Mutating a nanobody against a Bacilli ABM domain-containing protein

The target was an ABM domain-containing protein from Bacilli.

Target sequence: MIRVDFLYKVKTSDLPQMMKKFEESIQAEFQSTPSNVKIEMAFYKENETTLISLNIYYNSEKDYELRTKFERSQQGWLNIWFKENDIFELVSQNVFFVQ

Starting nanobody, numbered sequentially: QVQLQESGGGLVQAGGSLRLSCAASGSIYSILLSGWYRQAPGKEREFVAGISWSGRTKYADSVKGRFTISRDNAKNTVYLQMNSLKPEDTAVYYCAVLEMSEDYGEVTRITFIYYWGQGTQVTVSS

Backbone model:
Amino acid sequence: MIRVDFLYKVKTSDLPQMMKKFEESIQAEFQSTPSNVKIEMAFYKENETTLISLNIYYNSEKDYELRTKFERSQQGWLNIWFKENDIFELVSQNVFFVQ
Amino acid sequence: QVQLQESGGGLVQAGGSLRLSCAASGSIYSILLSGWYRQAPGKEREFVAGISWSGRTKYADSVKGRFTISRDNAKNTVYLQMNSLKPEDTAVYYCAVLEMSEDYGEVTRITFIYYWGQGTQVTVSS
Repeated sequence: MIRVDFLYKVKTSDLPQMMKKFEESIQAEFQSTPSNVKIEMAFYKENETTLISLNIYYNSEKDYELRTKFERSQQGWLNIWFKENDIFELVSQNVFFVQ
Repeated sequence: QVQLQESGGGLVQAGGSLRLSCAASGSIYSILLSGWYRQAPGKEREFVAGISWSGRTKYADSVKGRFTISRDNAKNTVYLQMNSLKPEDTAVYYCAVLEMSEDYGEVTRITFIYYWGQGTQVTVSS
């Protein structure tokens, strides 16, 4: 099992719009085989900036690669996450092996 | 926490109808999304229909106008009404749900877990 850890940074005033992106991303049309196993989300508010920790569990790196390829083949996914001048910064993305 | 049981599959002639049911038990209050997926022999599992907590529905192009997803909150059950069935609709049909839970501590933590049913066979003969 692996966990992919995404760290996002947004203006705190943009958090509702960021949450809407996550809500759109979890819709049934974006689910496929292989599926992710679990998603954990946490927030750290620092005045006008919020950090968002997003941890996504996959059974394997292969599943993560296949899932990512499927998502990026969907125009609806691109419209959510690959806008020019969007509200968020992806600060880091790391893959961990989970026991 | 969530357990899913599909039913309503079977053998039907082309042009016929079936109604699939997915009964949820356990922590069903926090289910955000439900969907139907299908897998034909030698193919990958594909999206068929989905319904959100707000009642918004979506369908795969191959089933639009023939299939209808609906929800009965009193019975904690999601349905797939399948009309005008074709041999190409032959597959194992799976329901899936997304459960959300929140932990209200000093840091709010949100967990999303995907649950899948065991599947029900639908066979459409010509």

All structures and binding effects here are predictions, not measurements, and may be mistaken.

The first mutant, L98A+F112V in the nanobody's CDR3, was predicted to be harmless, with no clear gain, so the starting design remained the baseline. L98 had rested against target I26, and F112 against target I26 and I39. The smaller side chains lost this packing, but V112 kept the backbone hydrogen bond to I39. New contacts from binder L32 and L33 to target I26 and A28 may have compensated.

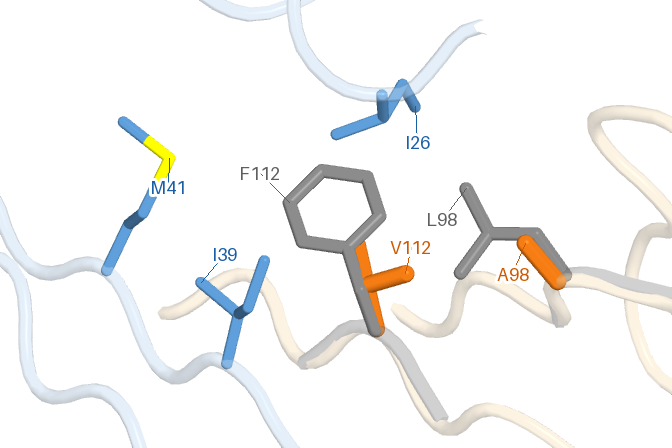
F112V and L98A near target I26, I39 and M41, with old side chains in gray, new ones in orange and target residues in blue. Dashes in these pictures mark polar contacts in a single prediction; the text goes by what most predictions agree on, which may be fewer bonds.

I110D+Y114R, also in CDR3, was predicted to impair binding severely. I110 had lain against target F43 and paired with the M41 backbone, while Y114 had contacted target Q31, N36 and I39. The mutant could not be placed reliably on the target. Charges may suit these packing sites poorly, though neither mutation was tested alone.

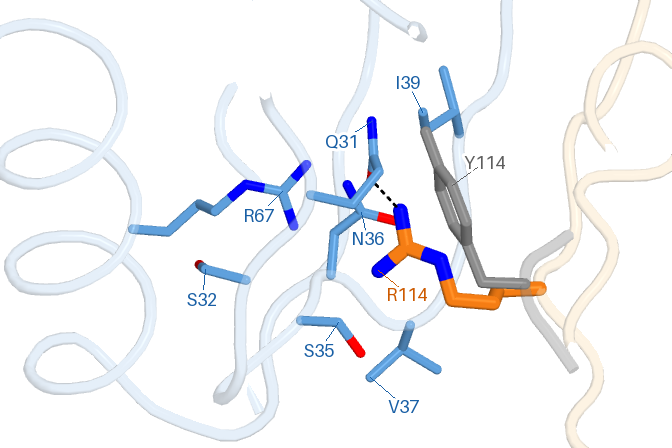
Y114R beside target Q31, N36 and I39.

L32G+F112L was predicted to improve binding and became the baseline. In CDR1, glycine gave up only a glancing contact with target I26. L112 preserved the phenylalanine's packing against target I26 and I39 and its backbone hydrogen bond, so an aromatic ring appeared unnecessary. Binder W53 also gained contact with target I26, and W116 with target T33. Either mutation could have supplied the benefit.

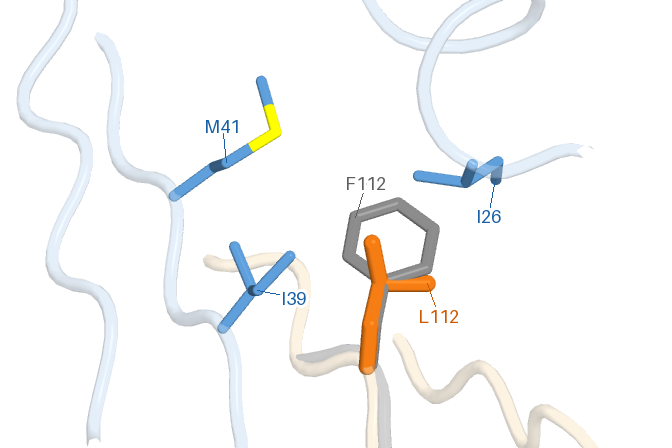
F112L beside target I26, I39 and M41.

L98I alone was predicted to improve binding greatly and was carried forward. Both isomers packed against I26 in the target's helix, and the new contacts arose elsewhere in CDR3: V107 met target Y44, T108 formed a backbone hydrogen bond with target F43, and Y114 reached target V37. Isoleucine branches closer to the backbone and favors extended conformations, which may have helped align the loop along the target's strand.

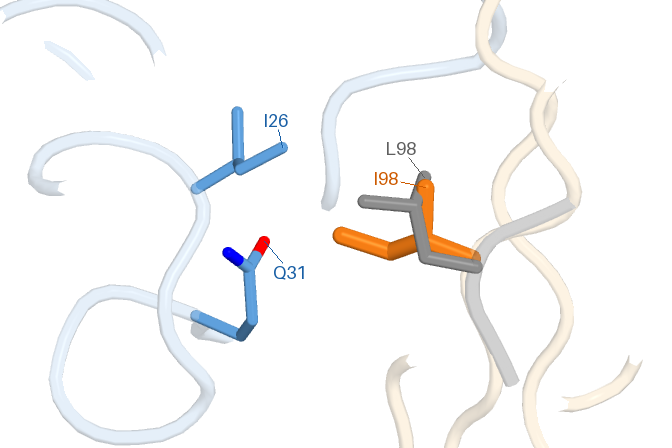
L98I with target I26 and Q31.

Y114N was predicted to be very harmful. The tyrosine had packed against target Q31, N36, V37 and I39, with hydrogen bonds to N36 and the V37 backbone. Asparagine retained only the bond to N36, and binder R45, V107 and W116 lost contacts too. This single mutation suggested that a polar link could not replace the ring's broad packing surface.

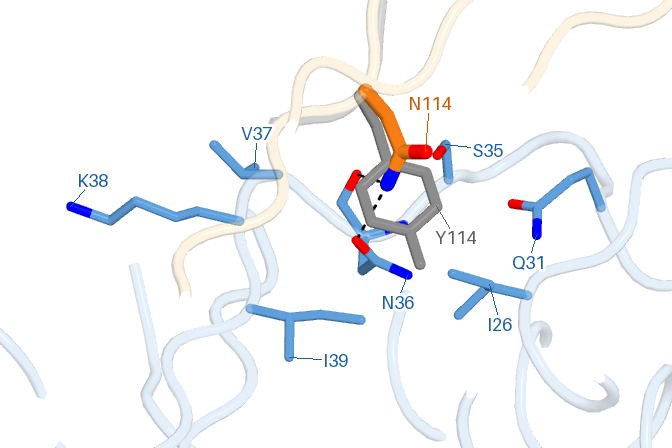
Y114N among target Q31, N36, V37 and I39.

A large loss of binding was also predicted for I113N+Y114Q. I113 had leaned on target K38, whereas asparagine only grazed V37 and K38. Q114 hydrogen-bonded to target Q31 and S35 but packed against Q31 alone, and binder T108 lost its backbone pairing with target F43. The new hydrogen bonds apparently did not repay the lost contact along the strand.

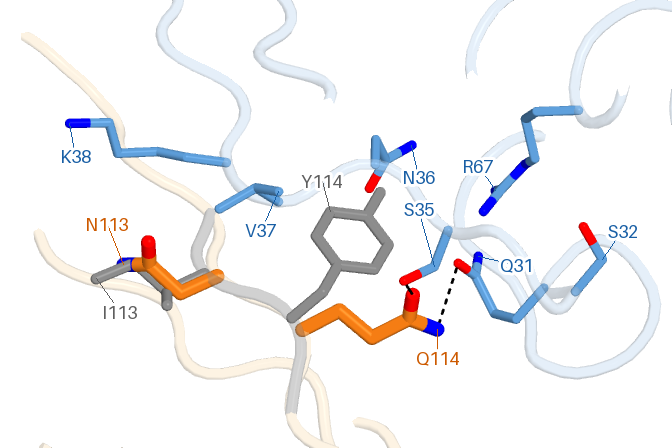
Y114Q and I113N near target Q31, S35, V37 and K38.

S34I+S52V+L112H+Y114R was predicted to impair binding heavily. S34 in CDR1 and S52 in CDR2 had only brushed target A28 and Q27, respectively, while L112 and Y114 had both packed against target I39. No dependable model of the complex emerged, leaving the polar replacements in CDR3 as plausible but unproven causes.

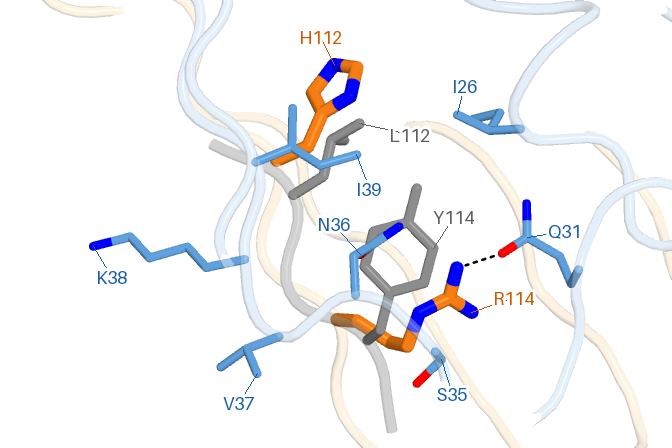
Y114R and L112H with target I26, Q31, N36 and I39.

For G50L+I98L+I113M+Y114D, the predicted effect was very harmful, and the binding orientation was uncertain. G50 in CDR2 had sat at the edge of target A28, and I113 against target K38. The mutant undid the favorable isoleucine at 98 and replaced the ring at 114 with a short acid, either of which might have been costly.

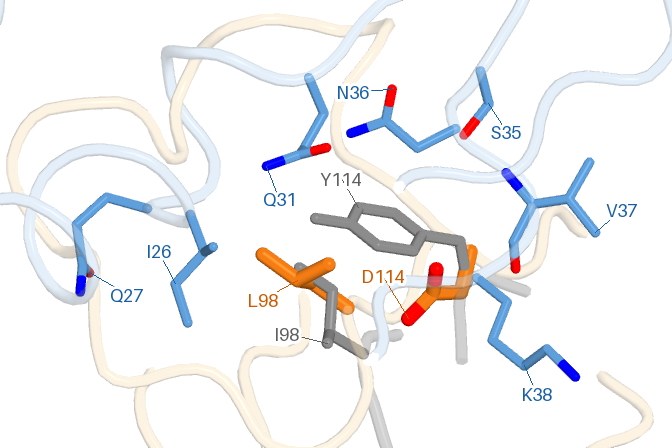
Y114D and I98L, laid onto the baseline's pose, near target I26, Q31 and N36.

L33R+G50L+R109F+L112Y was predicted to impair binding sharply. In the baseline, L33 of CDR1 had covered target I26 and Q27, R109 had touched target A42, and L112 had contacted target I26 and I39. Larger, more polar residues around I26 may have fitted badly, but the modelled complex was too uncertain to show this.

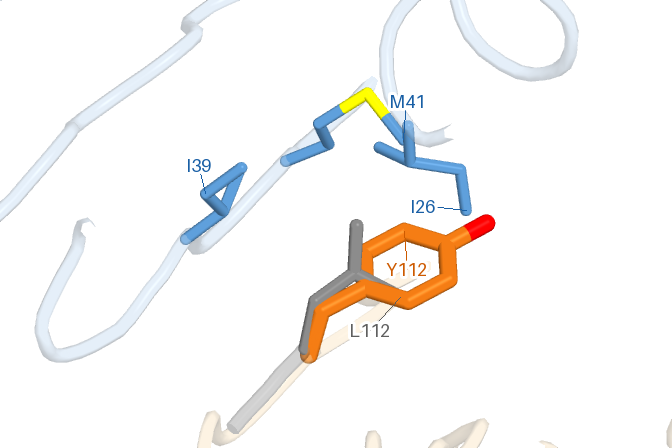
L112Y beside target I26, I39 and M41.

L33N+D103E+I113D+Y114N was predicted to be highly damaging, and its new contacts could not be assigned. D103 had made no stable contact, but L33 had packed on the target's helix, I113 on its K38, and Y114 on its loop and strand. Y114N had already been very harmful alone, so the result said little about the other mutations.

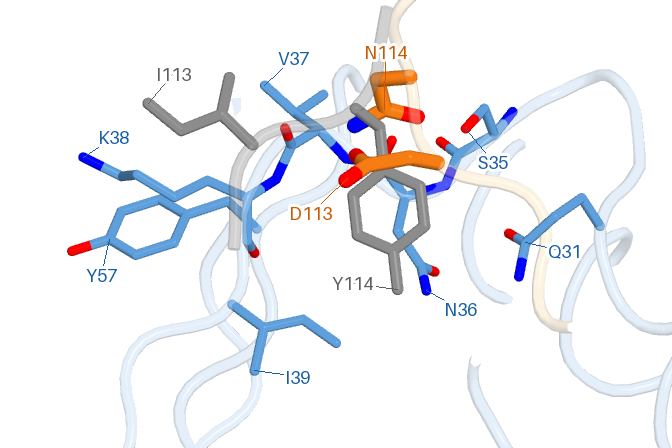
Y114N and I113D, superimposed on the baseline's pose, near target Q31, N36 and K38.

With L33T+G50L+S52G+Y114P, binding was predicted to be greatly impaired. T33 kept contact with target I26, L50 reached target Q27, and position 52 still skimmed Q27. Proline at 114, however, retained only packing against target N36. It has no backbone amide hydrogen to donate, which may explain the lost bond to target V37. Nearby, binder W116 let go of target S35.

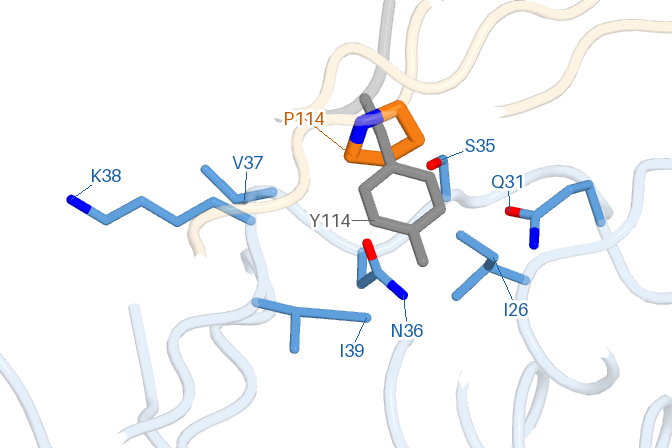
Y114P among target Q31, S35, N36 and V37.

G50T+S52G+K58R+L112P was predicted to be very harmful and yielded no trustworthy bound arrangement. G50 and S52 had been marginal contacts, while K58 in CDR2 had formed a salt bridge with target E29. Since arginine preserved that charge, a likelier cause was proline disrupting the backbone pairing of position 112 with target I39, although this was not isolated.

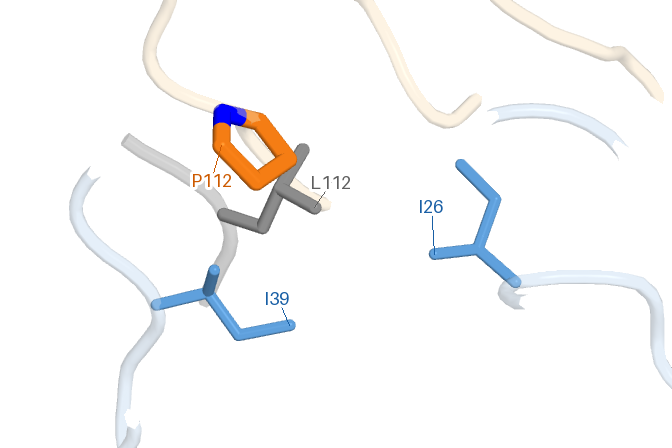
L112P with target I26 and I39.

S34N+G50A+S52D+I98L was predicted to impair binding substantially. N34 and D52 lost the serines' faint contacts with target A28 and Q27, while A50 stayed just within reach of A28. L98 still met target I26, but binder L33 and L112 no longer did, and K58 lost its packing against target E29. The reversal at 98 probably contributed, given the earlier gain from L98I.

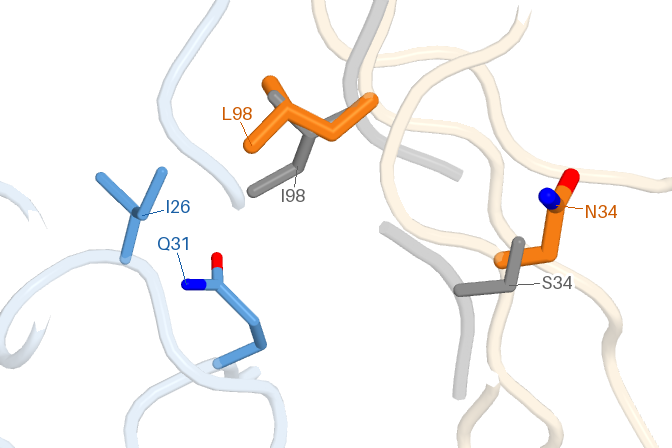
I98L and S34N near target I26 and Q31.

Severe harm to binding was predicted for I98V+L112R. Both original residues had packed against target I26, with L112 also touching I39. The mutant had no reliable placement, but shortening one side chain and charging the other would be expected to suit this hydrophobic patch poorly.

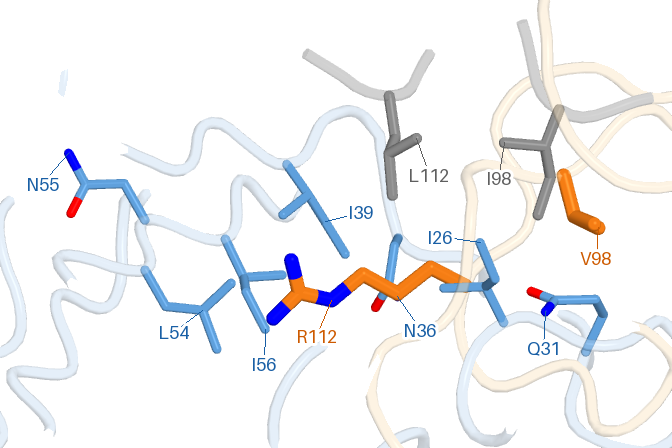
L112R and I98V, laid onto the baseline's pose, near target I26 and I39.

L33N+S54N+T108L+Y114F was predicted to be helpful, and all four mutations entered the baseline. N33 traded packing for a hydrogen bond to the backbone of target I26, while position 54 remained without a lasting contact. L108 kept the threonine's packing and backbone bond with target F43. F114 lost the hydrogen bond to target N36 but preserved the ring's packing and the V37 backbone bond, suggesting that the hydroxyl was dispensable. The gain could not be assigned to any one mutation.

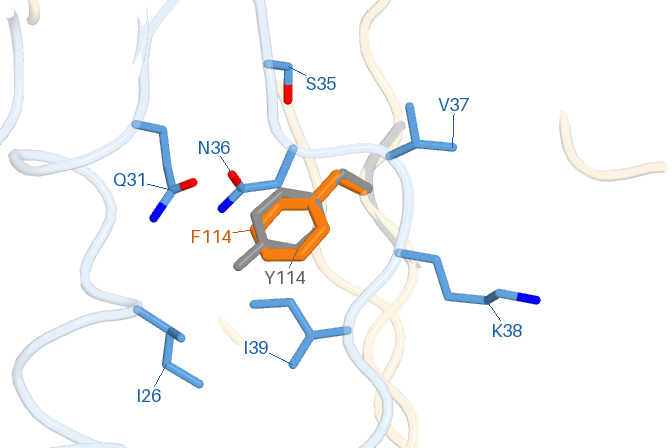
Y114F among target Q31, N36, V37 and I39.

R56K+I98L+T111S+F114N was predicted to impair binding strongly. Position 56 made no steady contact either way, L98 still touched target I26, and S111 only grazed target K38, where threonine had packed. N114 hydrogen-bonded to target N36 and V37 but lacked the ring's packing. Both I98L and the asparagine at 114 ran against the preferences seen in single mutants.

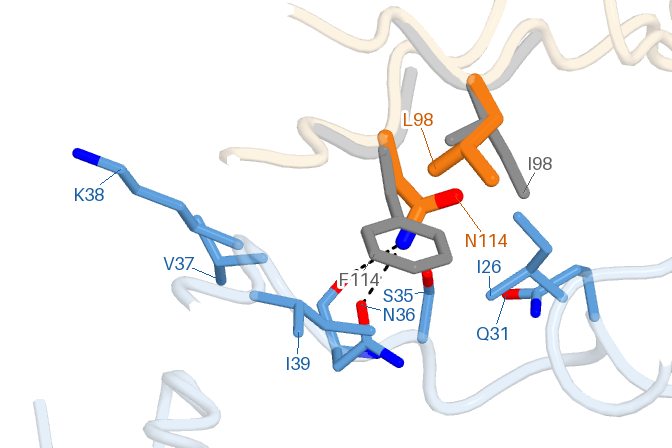
F114N and I98L with target I26, N36 and V37.

K58H+I98T was predicted to be very harmful. Histidine still lay against target E29 but lost the salt bridge, as expected of a mostly neutral side chain. T98 lost contact with target I26, while binder V107 and F114 slipped off target Y44 and V37. Threonine branches like isoleucine but is smaller and polar, so lost packing and lost charge pairing may both have mattered.

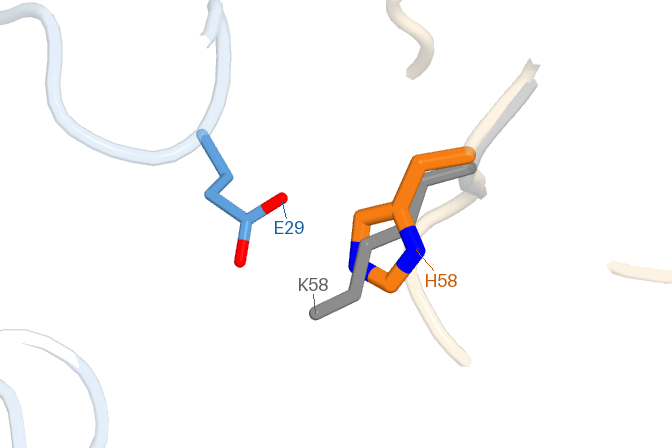
K58H beside target E29.

N33S+L108K+R109Y+I113F was predicted to impair binding, though less drastically, and was not kept. S33 maintained the hydrogen bond to target I26 and added contact with Q27, while Y109 and F113 still met target A42 and K38. K108 touched target F43 without the backbone bond, and binder V107 lost target Y44, suggesting that this end of the strand pairing had loosened.

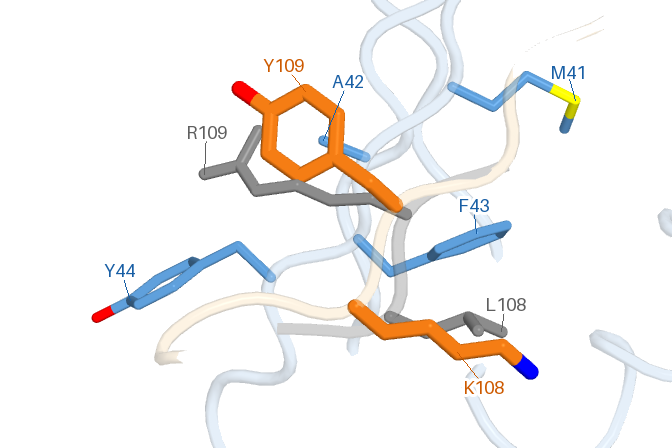
L108K and R109Y along target M41, A42, F43 and Y44.

The best design overall carried L32G+L33N+S54N+L98I+T108L+F112L+Y114F. It was predicted to bind far better than the starting nanobody, with a confidently modelled interface.

Final sequence: QVQLQESGGGLVQAGGSLRLSCAASGSIYSIGNSGWYRQAPGKEREFVAGISWNGRTKYADSVKGRFTISRDNAKNTVYLQMNSLKPEDTAVYYCAVIEMSEDYGEVLRITLIFYWGQGTQVTVSS

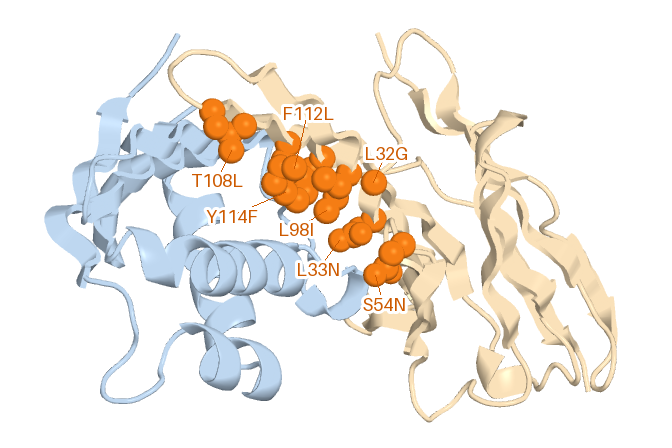
The whole final complex, with the target in pale blue, the binder in pale orange and side chains that differ from the start as orange spheres.

The predictions favored a binder whose CDR3 ran along the target's strand, with backbone hydrogen bonds from binder positions 108, 110, 112 and 114 to target F43, M41, I39 and V37, respectively. The clearest side-chain preferences were an aromatic ring at 114 and isoleucine over leucine at 98, against target I26. Leucine at 112 suited the patch formed by target I26 and I39, although smaller nonpolar residues at 98 and 112 were tolerated together in the starting design.

Around this core, the favored design kept a salt bridge from K58 to target E29, packing from T111 and I113 on target K38, and hydrogen bonds from N33 and W53 to the target's helix. Framework residues Y37, R45, F47 and W116, never mutated, contacted the target between A28 and S35. The predictions argued against replacing the ring at 114 with a small polar residue. On the weaker evidence of combined mutations, they also disfavored charge or proline at 112 and 114, and short polar or acidic residues at 110 and 113.